# A nanobody against FtsJ from Cohnella

The surface this nanobody covers on the Cohnella cell division protein FtsJ consists of a helix rich in basic residues, a loop and a neighboring strand. The structures and outcomes described here are computed rather than measured, so every statement about binding is a prediction drawn from a modeled interface.

Target sequence: MKNLFLDDKRVAPDGYVLVKSVRQCIEYLERNAVARLSLDYNLGKNKPKGYRVALYMVRRKKFPPHITIHSNSPRGRMKMYRLLARHKPKGVSLEIRPLPTPLK

Starting nanobody: EVQLQASGGGLVQAGGSLRLSCAASGSGFRPLSMAWYRQSPGKERELVAKSSRTSTTYADSVKGRFTISNDAAKNTVDLQMNSLKPEDTAVYYCNAKLLTIVGGRESTVTVWGQGTQVTVSS

A model of the two together, with the target as the first chain:
Amino acid sequence: MKNLFLDDKRVAPDGYVLVKSVRQCIEYLERNAVARLSLDYNLGKNKPKGYRVALYMVRRKKFPPHITIHSNSPRGRMKMYRLLARHKPKGVSLEIRPLPTPLK
Amino acid sequence: EVQLQASGGGLVQAGGSLRLSCAASGSGFRPLSMAWYRQSPGKERELVAKSSRTSTTYADSVKGRFTISNDAAKNTVDLQMNSLKPEDTAVYYCNAKLLTIVGGRESTVTVWGQGTQVTVSS
């Protein structure tokens, strides 16, 4: 299984595959088994927000076992947190990491 | 919304002391545990100390030198660091495992604070 890091600016941590857009992230999730997914909210000026990946996972009822929200946008991370916490299966872990904290 | 704020880092000579503080702000949560971790460049993050309602845990490398304490009324956890060594140099992060209710459903979430740098000179 793979580890996936959605961010338009930062370098992915060791052992993570970098995707820079909602579209790239969703395509990767459709084609690969992902163990750890880390989501940013803001992905560039006038670009779709990372919330749309969270919505995709909820609509498809298919979640990575470990999800991190790595955004310094308080409102953005809370929006994603509320959606995921409400809909994720019990066994799916959820973390909130403000930037620039390192990932595990 | 819950946020963790870490403070108290700085530069200190070997043998000195520092006290780190971590405050959880926000509402709608119950802390299950609070902890301090640290990470040096090129190394994996390691647990330093953890406090829950029923237990306290320390890394072997800090036992007898560091003391974790919490104040449930203030939602804070402090780390008193004594007899500091150059090897203690790291960015220190607090985290909390919280019980929350969202849409009538219980959930747990782990929240990390932004780090505070501790530098111990020889």

Numbering is sequential along each chain, rather than by an antibody scheme. At the start, the nanobody's CDR3 loop lies across target helix residues Y81, R82, A85 and R86, then pairs with the target strand at L94 and I96. Each round mutates the parent sequence, the best design so far, and is compared with it.

## Round 1: T100I and I101T

Together, T100I and I101T seem to help predicted binding. Binder T100 hydrogen-bonds to target Y81, whereas I100 packs against both Y81 and A85, suggesting that this patch suits a nonpolar side chain. Position 101 makes no persistent contact before or after. Nearby, binder S107 gains a hydrogen bond to the backbone of target A85, while binder V102 and V109 lose contact with target Y81. Neither mutation can be credited alone, and both enter the parent sequence.

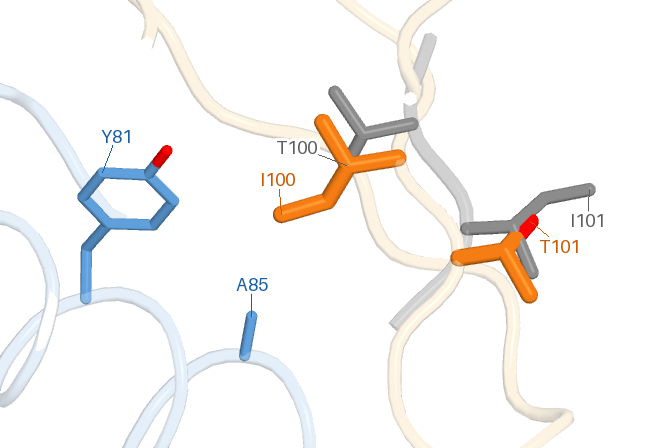
T100I and I101T near target Y81 and A85, with old side chains gray, new ones orange and target residues blue. Throughout, dashed lines are the polar contacts of just the one model drawn; the text goes by what most predictions agree on, which may be fewer bonds.

## Round 2: G103D and V109I

Against the target, G103D with V109I makes for a better predicted binder. Binder G103 only grazes target R86, but aspartate packs against it and forms a salt bridge. Binder I109, one carbon larger than valine, keeps target L94 and I96 and also reaches Y81. Charge pairing and fuller packing may both contribute, and both mutations are carried forward.

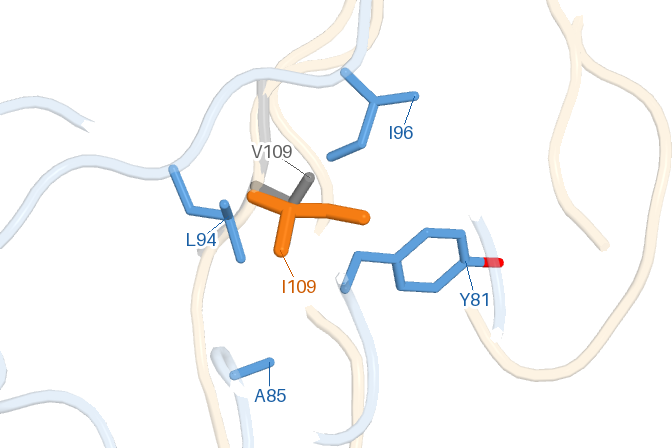
V109I with target Y81, A85, L94 and I96.

## Round 3: V102S and I109F

Relative to the parent sequence, V102S with I109F makes the predicted interaction much weaker. No reliable pose emerges. Serine may offer too little surface to replace binder V102 against target R82 and R86, and phenylalanine may crowd the space beside target Y81, L94 and I96.

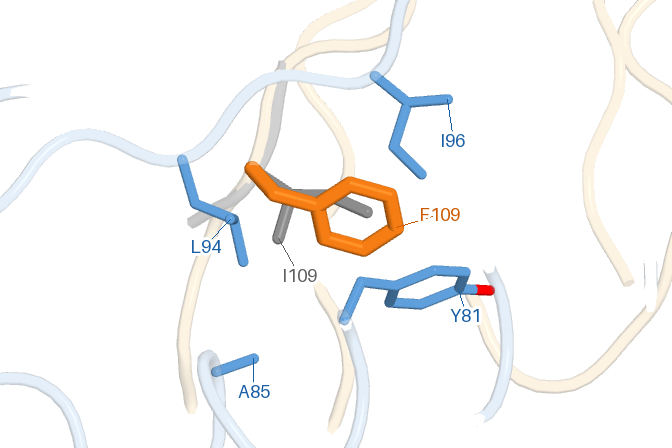
I109F with target Y81, A85, L94 and I96.

## Round 4: R105Q and S107M

The R105Q and S107M changes seem to hurt predicted binding badly, and the variant cannot be placed with confidence. In the parent sequence, binder R105 hydrogen-bonds to the backbone of target R86 and K88, and binder S107 to that of A85. Glutamine lacks arginine's reach and charge, and methionine has no hydroxyl, so these bonds are plausibly disrupted.

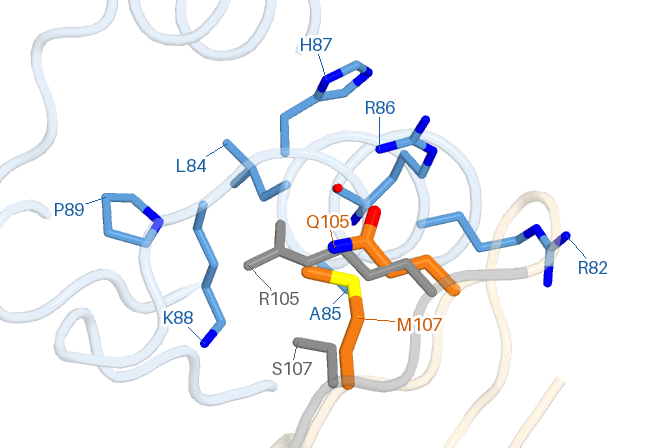
R105Q and S107M, laid onto the parent pose, near target A85, R86 and K88.

## Round 5: V102L and V111A

Against the target, V102L with V111A makes for a worse predicted binder. Binder L102 keeps target R82 and R86 and adds A85, while binder A111 still touches target I96. The contacts do not explain the decline, although alanine presumably covers less of I96 than valine does.

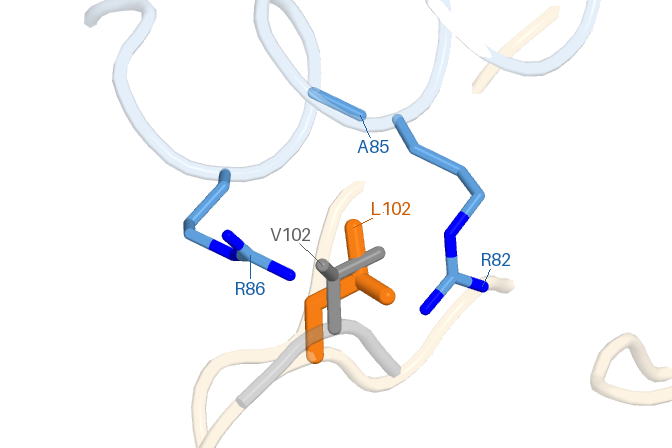
V102L with target R82, A85 and R86.

## Round 6: I100W and S107W

Relative to the parent sequence, I100W with S107W makes the modeled interaction far weaker, with no dependable pose. Both original binder residues lie against target A85, where two large indole rings may be hard to accommodate.

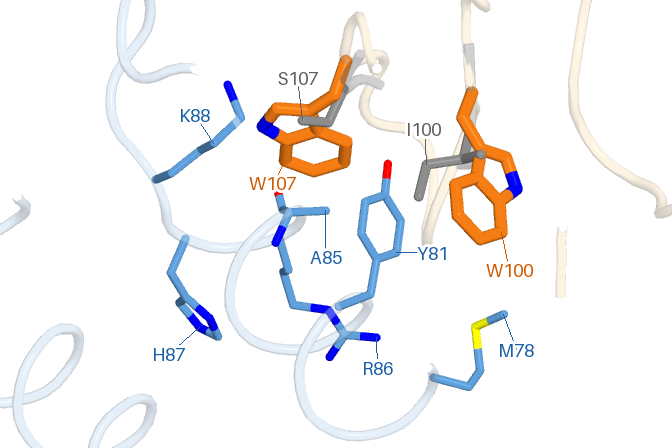
I100W and S107W near target Y81, A85 and R86.

## Round 7: V102W and D103E

The V102W and D103E changes seem to hurt considerably in the prediction. Binder W102 trades target R82 for A85 while keeping R86. Binder E103 preserves the salt bridge to target R86 but no longer packs against it. Binder R105 also loses its packing on R86, and binder I100 loses target A85. Charge pairing apparently cannot make up for a looser fit.

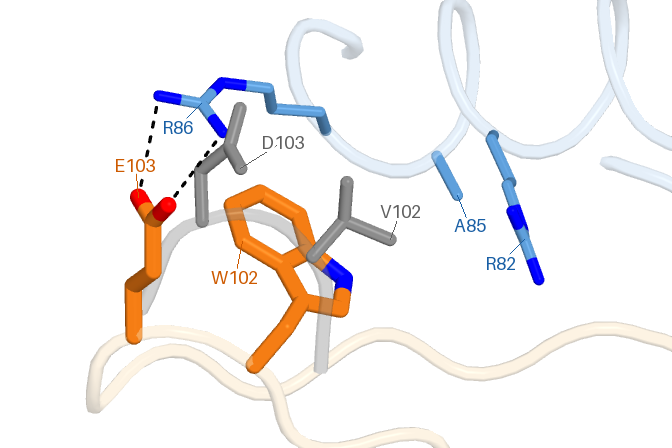
V102W and D103E with target R82, A85 and R86.

## Round 8: T101N and T110P

Against the target, T101N with T110P makes for a far worse predicted binder, whose position is uncertain. Binder T101 only brushes target R82, but binder T110 forms backbone hydrogen bonds with target L94 and I96. Proline has no amide hydrogen to donate, so broken strand pairing is the likelier cause.

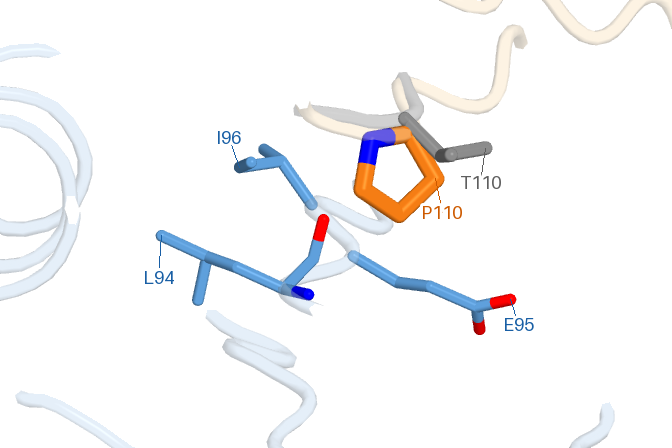
T110P, laid onto the parent pose, beside target L94, E95 and I96.

## Round 9: R105F and I109V

Relative to the parent sequence, R105F with I109V makes the computed interaction much weaker. Binder F105 still packs on target R86, but its ring cannot hydrogen-bond to the backbone of R86 and K88. Binder V109 falls short of target Y81, so either loss could contribute.

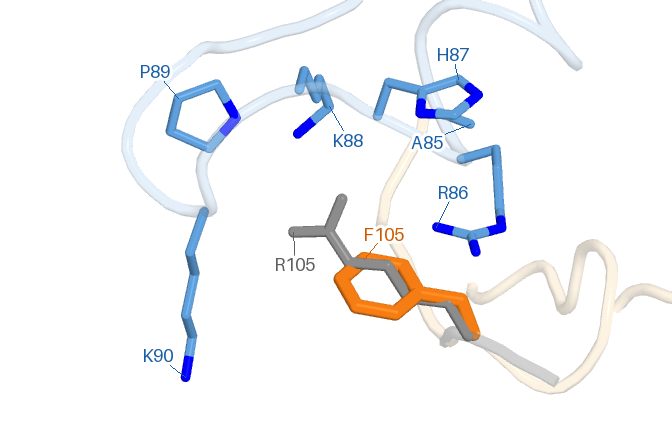
R105F beside target residues A85 through K90.

## Round 10: I100K and I109L

The I100K and I109L changes seem to hurt predicted binding severely, leaving no convincing pose. Both original isoleucines pack on target Y81. Lysine brings positive charge toward an already basic helix, and leucine branches differently from isoleucine, either of which could disturb the fit.

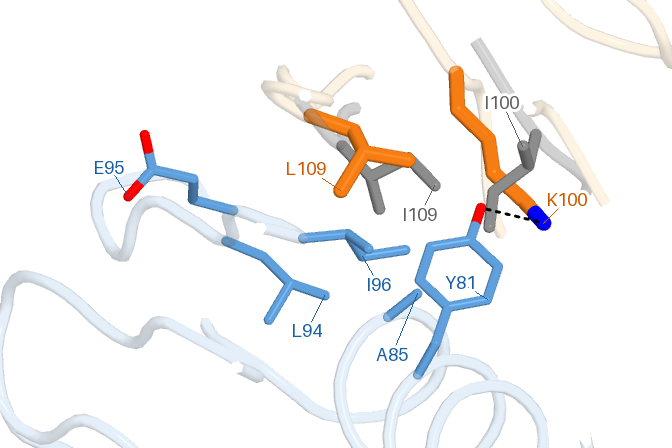
I100K and I109L near target Y81, A85, L94 and I96.

## Round 11: R105W and I109M

Against the target, R105W with I109M makes for a much worse modeled binder. Binder W105 holds no lasting contact, giving up arginine's backbone hydrogen bonds. Binder M109 keeps target Y81 and I96 but exchanges L94 for M78, and binder E1 loses its salt bridge to target R77. New hydrogen bonds elsewhere apparently do not compensate.

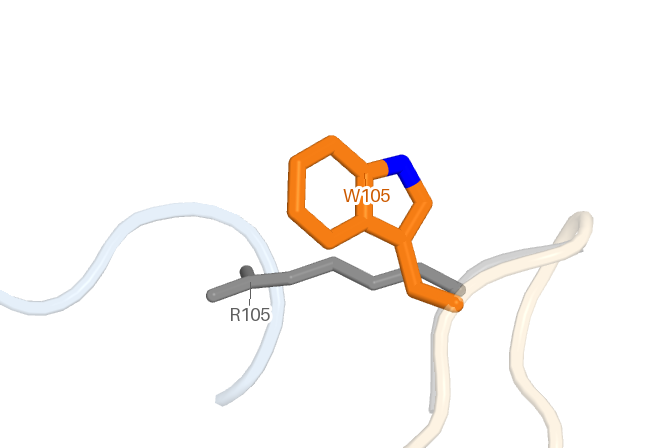
R105W, with the old binder laid onto the new pose and no target residue close enough to draw.

## Round 12: S107Y and V111I

Relative to the parent sequence, S107Y with V111I makes the expected interaction far weaker. The pose shifts: binder Y107 packs on target Y81 instead of bonding to the A85 backbone, and binder I111 loses steady contact with target I96. Binder I100 also leaves Y81, suggesting that the added bulk displaces the loop.

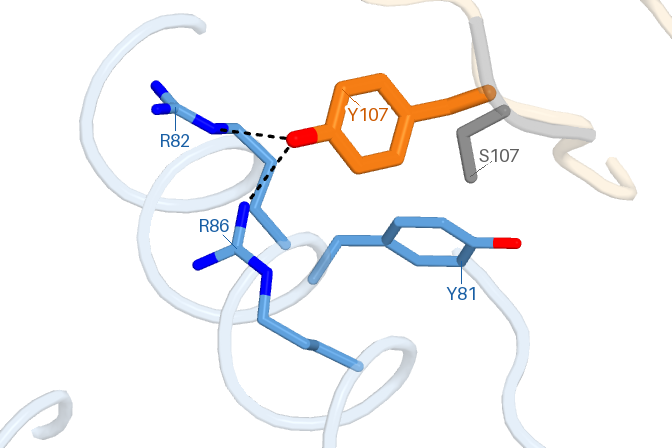
S107Y near target Y81, R82 and R86, with the old binder laid onto the new pose.

## Round 13: I100W and I109V

The I100W and I109V changes seem to hurt greatly in the model. Binder W100 retains target Y81 but loses A85, while binder V109 retains target L94 and I96 but loses Y81. A larger side chain at one position apparently does not offset a smaller one at the other.

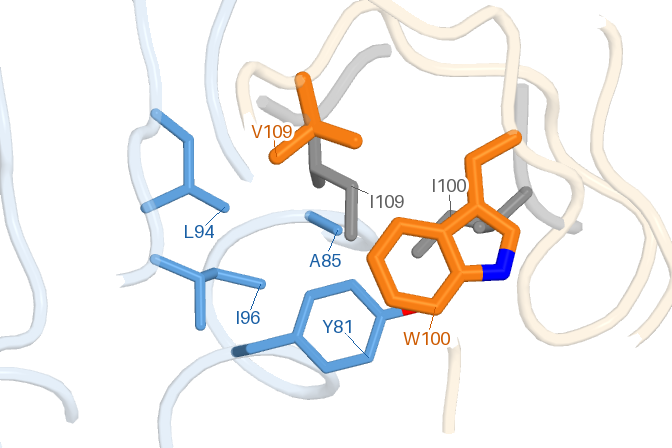
I100W and I109V with target Y81, A85, L94 and I96.

## Round 14: I100F and R105Q

Against the target, I100F with R105Q makes for a far worse predicted binder, without a trustworthy pose. The pair puts at risk both the packing of binder I100 on target Y81 and A85 and the bonds from binder R105 to the target backbone.

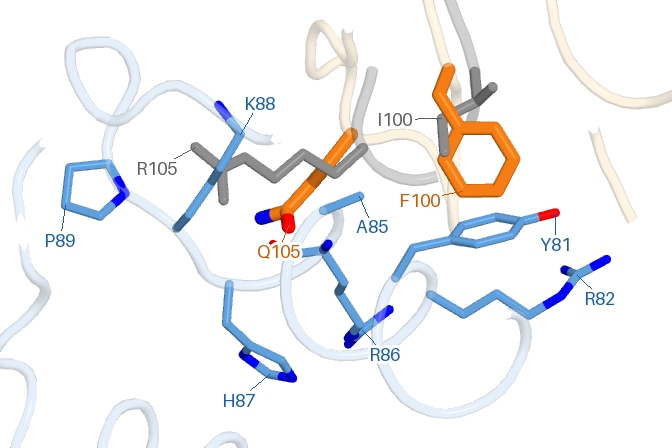
I100F and R105Q near target Y81, A85, R86 and K88.

## Round 15: I100F and R105G

Relative to the parent sequence, I100F with R105G makes the predicted interaction much weaker. Binder F100, like tryptophan, touches target Y81 but misses A85. Binder G105 has no side chain to reach the target backbone and makes no stable contact. Binder V102 and D103 also lose packing on target R82 and R86, respectively, consistent with a loosened loop tip.

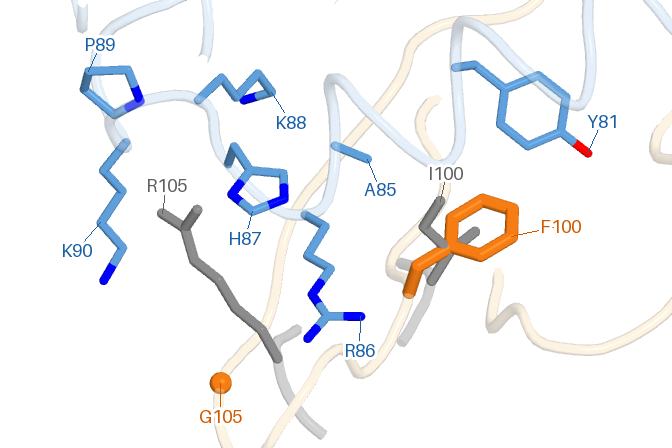
I100F and R105G near target Y81, A85, R86 and K88.

## Round 16: I109V and T110M

The I109V and T110M changes seem to hurt predicted binding. Binder M110 preserves the backbone pairing with target L94 and I96 and the packing on E95, whereas binder V109 again loses target Y81. That loss is a plausible cause, though methionine may carry its own cost.

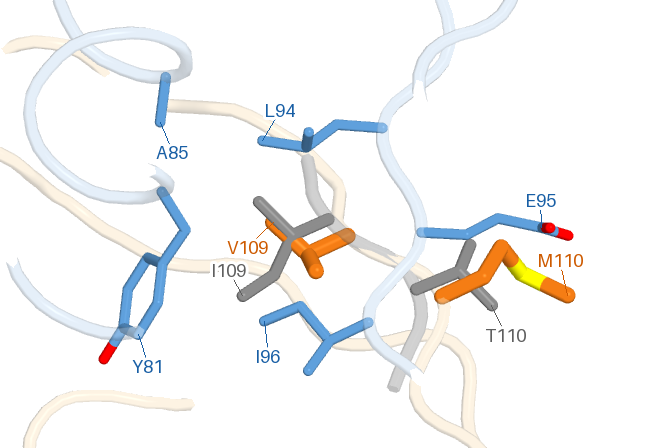
I109V and T110M near target Y81, L94, E95 and I96.

## Round 17: V102D and D103Q

Against the target, V102D with D103Q makes for a much worse predicted binder, and the pose is unresolved. Glutamine at binder position 103 cannot form the salt bridge with target R86. An aspartate at binder position 102 apparently does not substitute, perhaps because it replaces nonpolar packing against target R82 and R86.

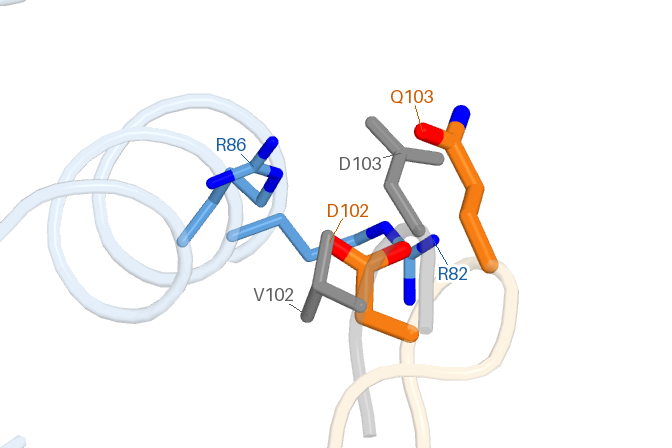
V102D and D103Q, laid onto the parent pose, near target R82 and R86.

## What the target asks of a binder

The best design is that of round 2, carrying T100I, I101T, G103D and V109I. Its interface is modeled with confidence, and it is predicted to bind far better than the starting nanobody.

Final sequence: EVQLQASGGGLVQAGGSLRLSCAASGSGFRPLSMAWYRQSPGKERELVAKSSRTSTTYADSVKGRFTISNDAAKNTVDLQMNSLKPEDTAVYYCNAKLLITVDGRESTITVWGQGTQVTVSS

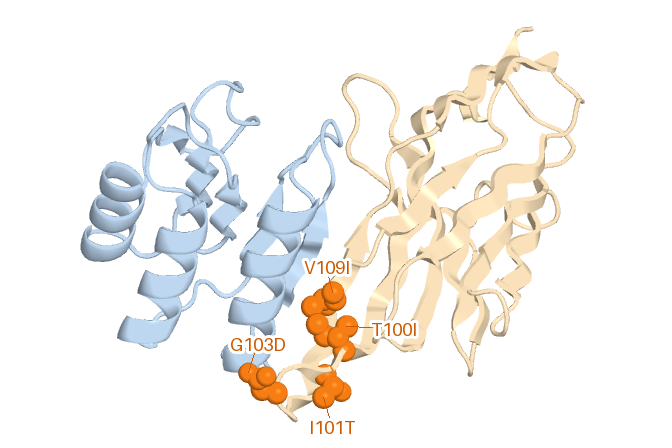
The final complex, with the target pale blue, the binder pale orange and side chains that differ from the start as orange spheres.

Because mutations come in pairs, preferences at single positions remain inferences. The predictions favor medium, branched, nonpolar side chains in the binder: I100 against target Y81 and A85, I109 between target Y81, L94 and I96, V102 against target R82 and R86, and V111 on target I96.

Around the end of the helix, they favor binder D103 paired with target R86, and binder R105 and S107 hydrogen-bonded to the target backbone. Every variant replacing R105 is predicted to bind far worse, even though this arginine sits near a like charge. Along the strand, binder positions 110 and 112 need backbones free to pair with target L94 and I96.

The predictions argue against aromatic residues at the CDR3 positions tested, lysine at binder position 100, small polar residues at 102, bulk at 107 and proline at 110.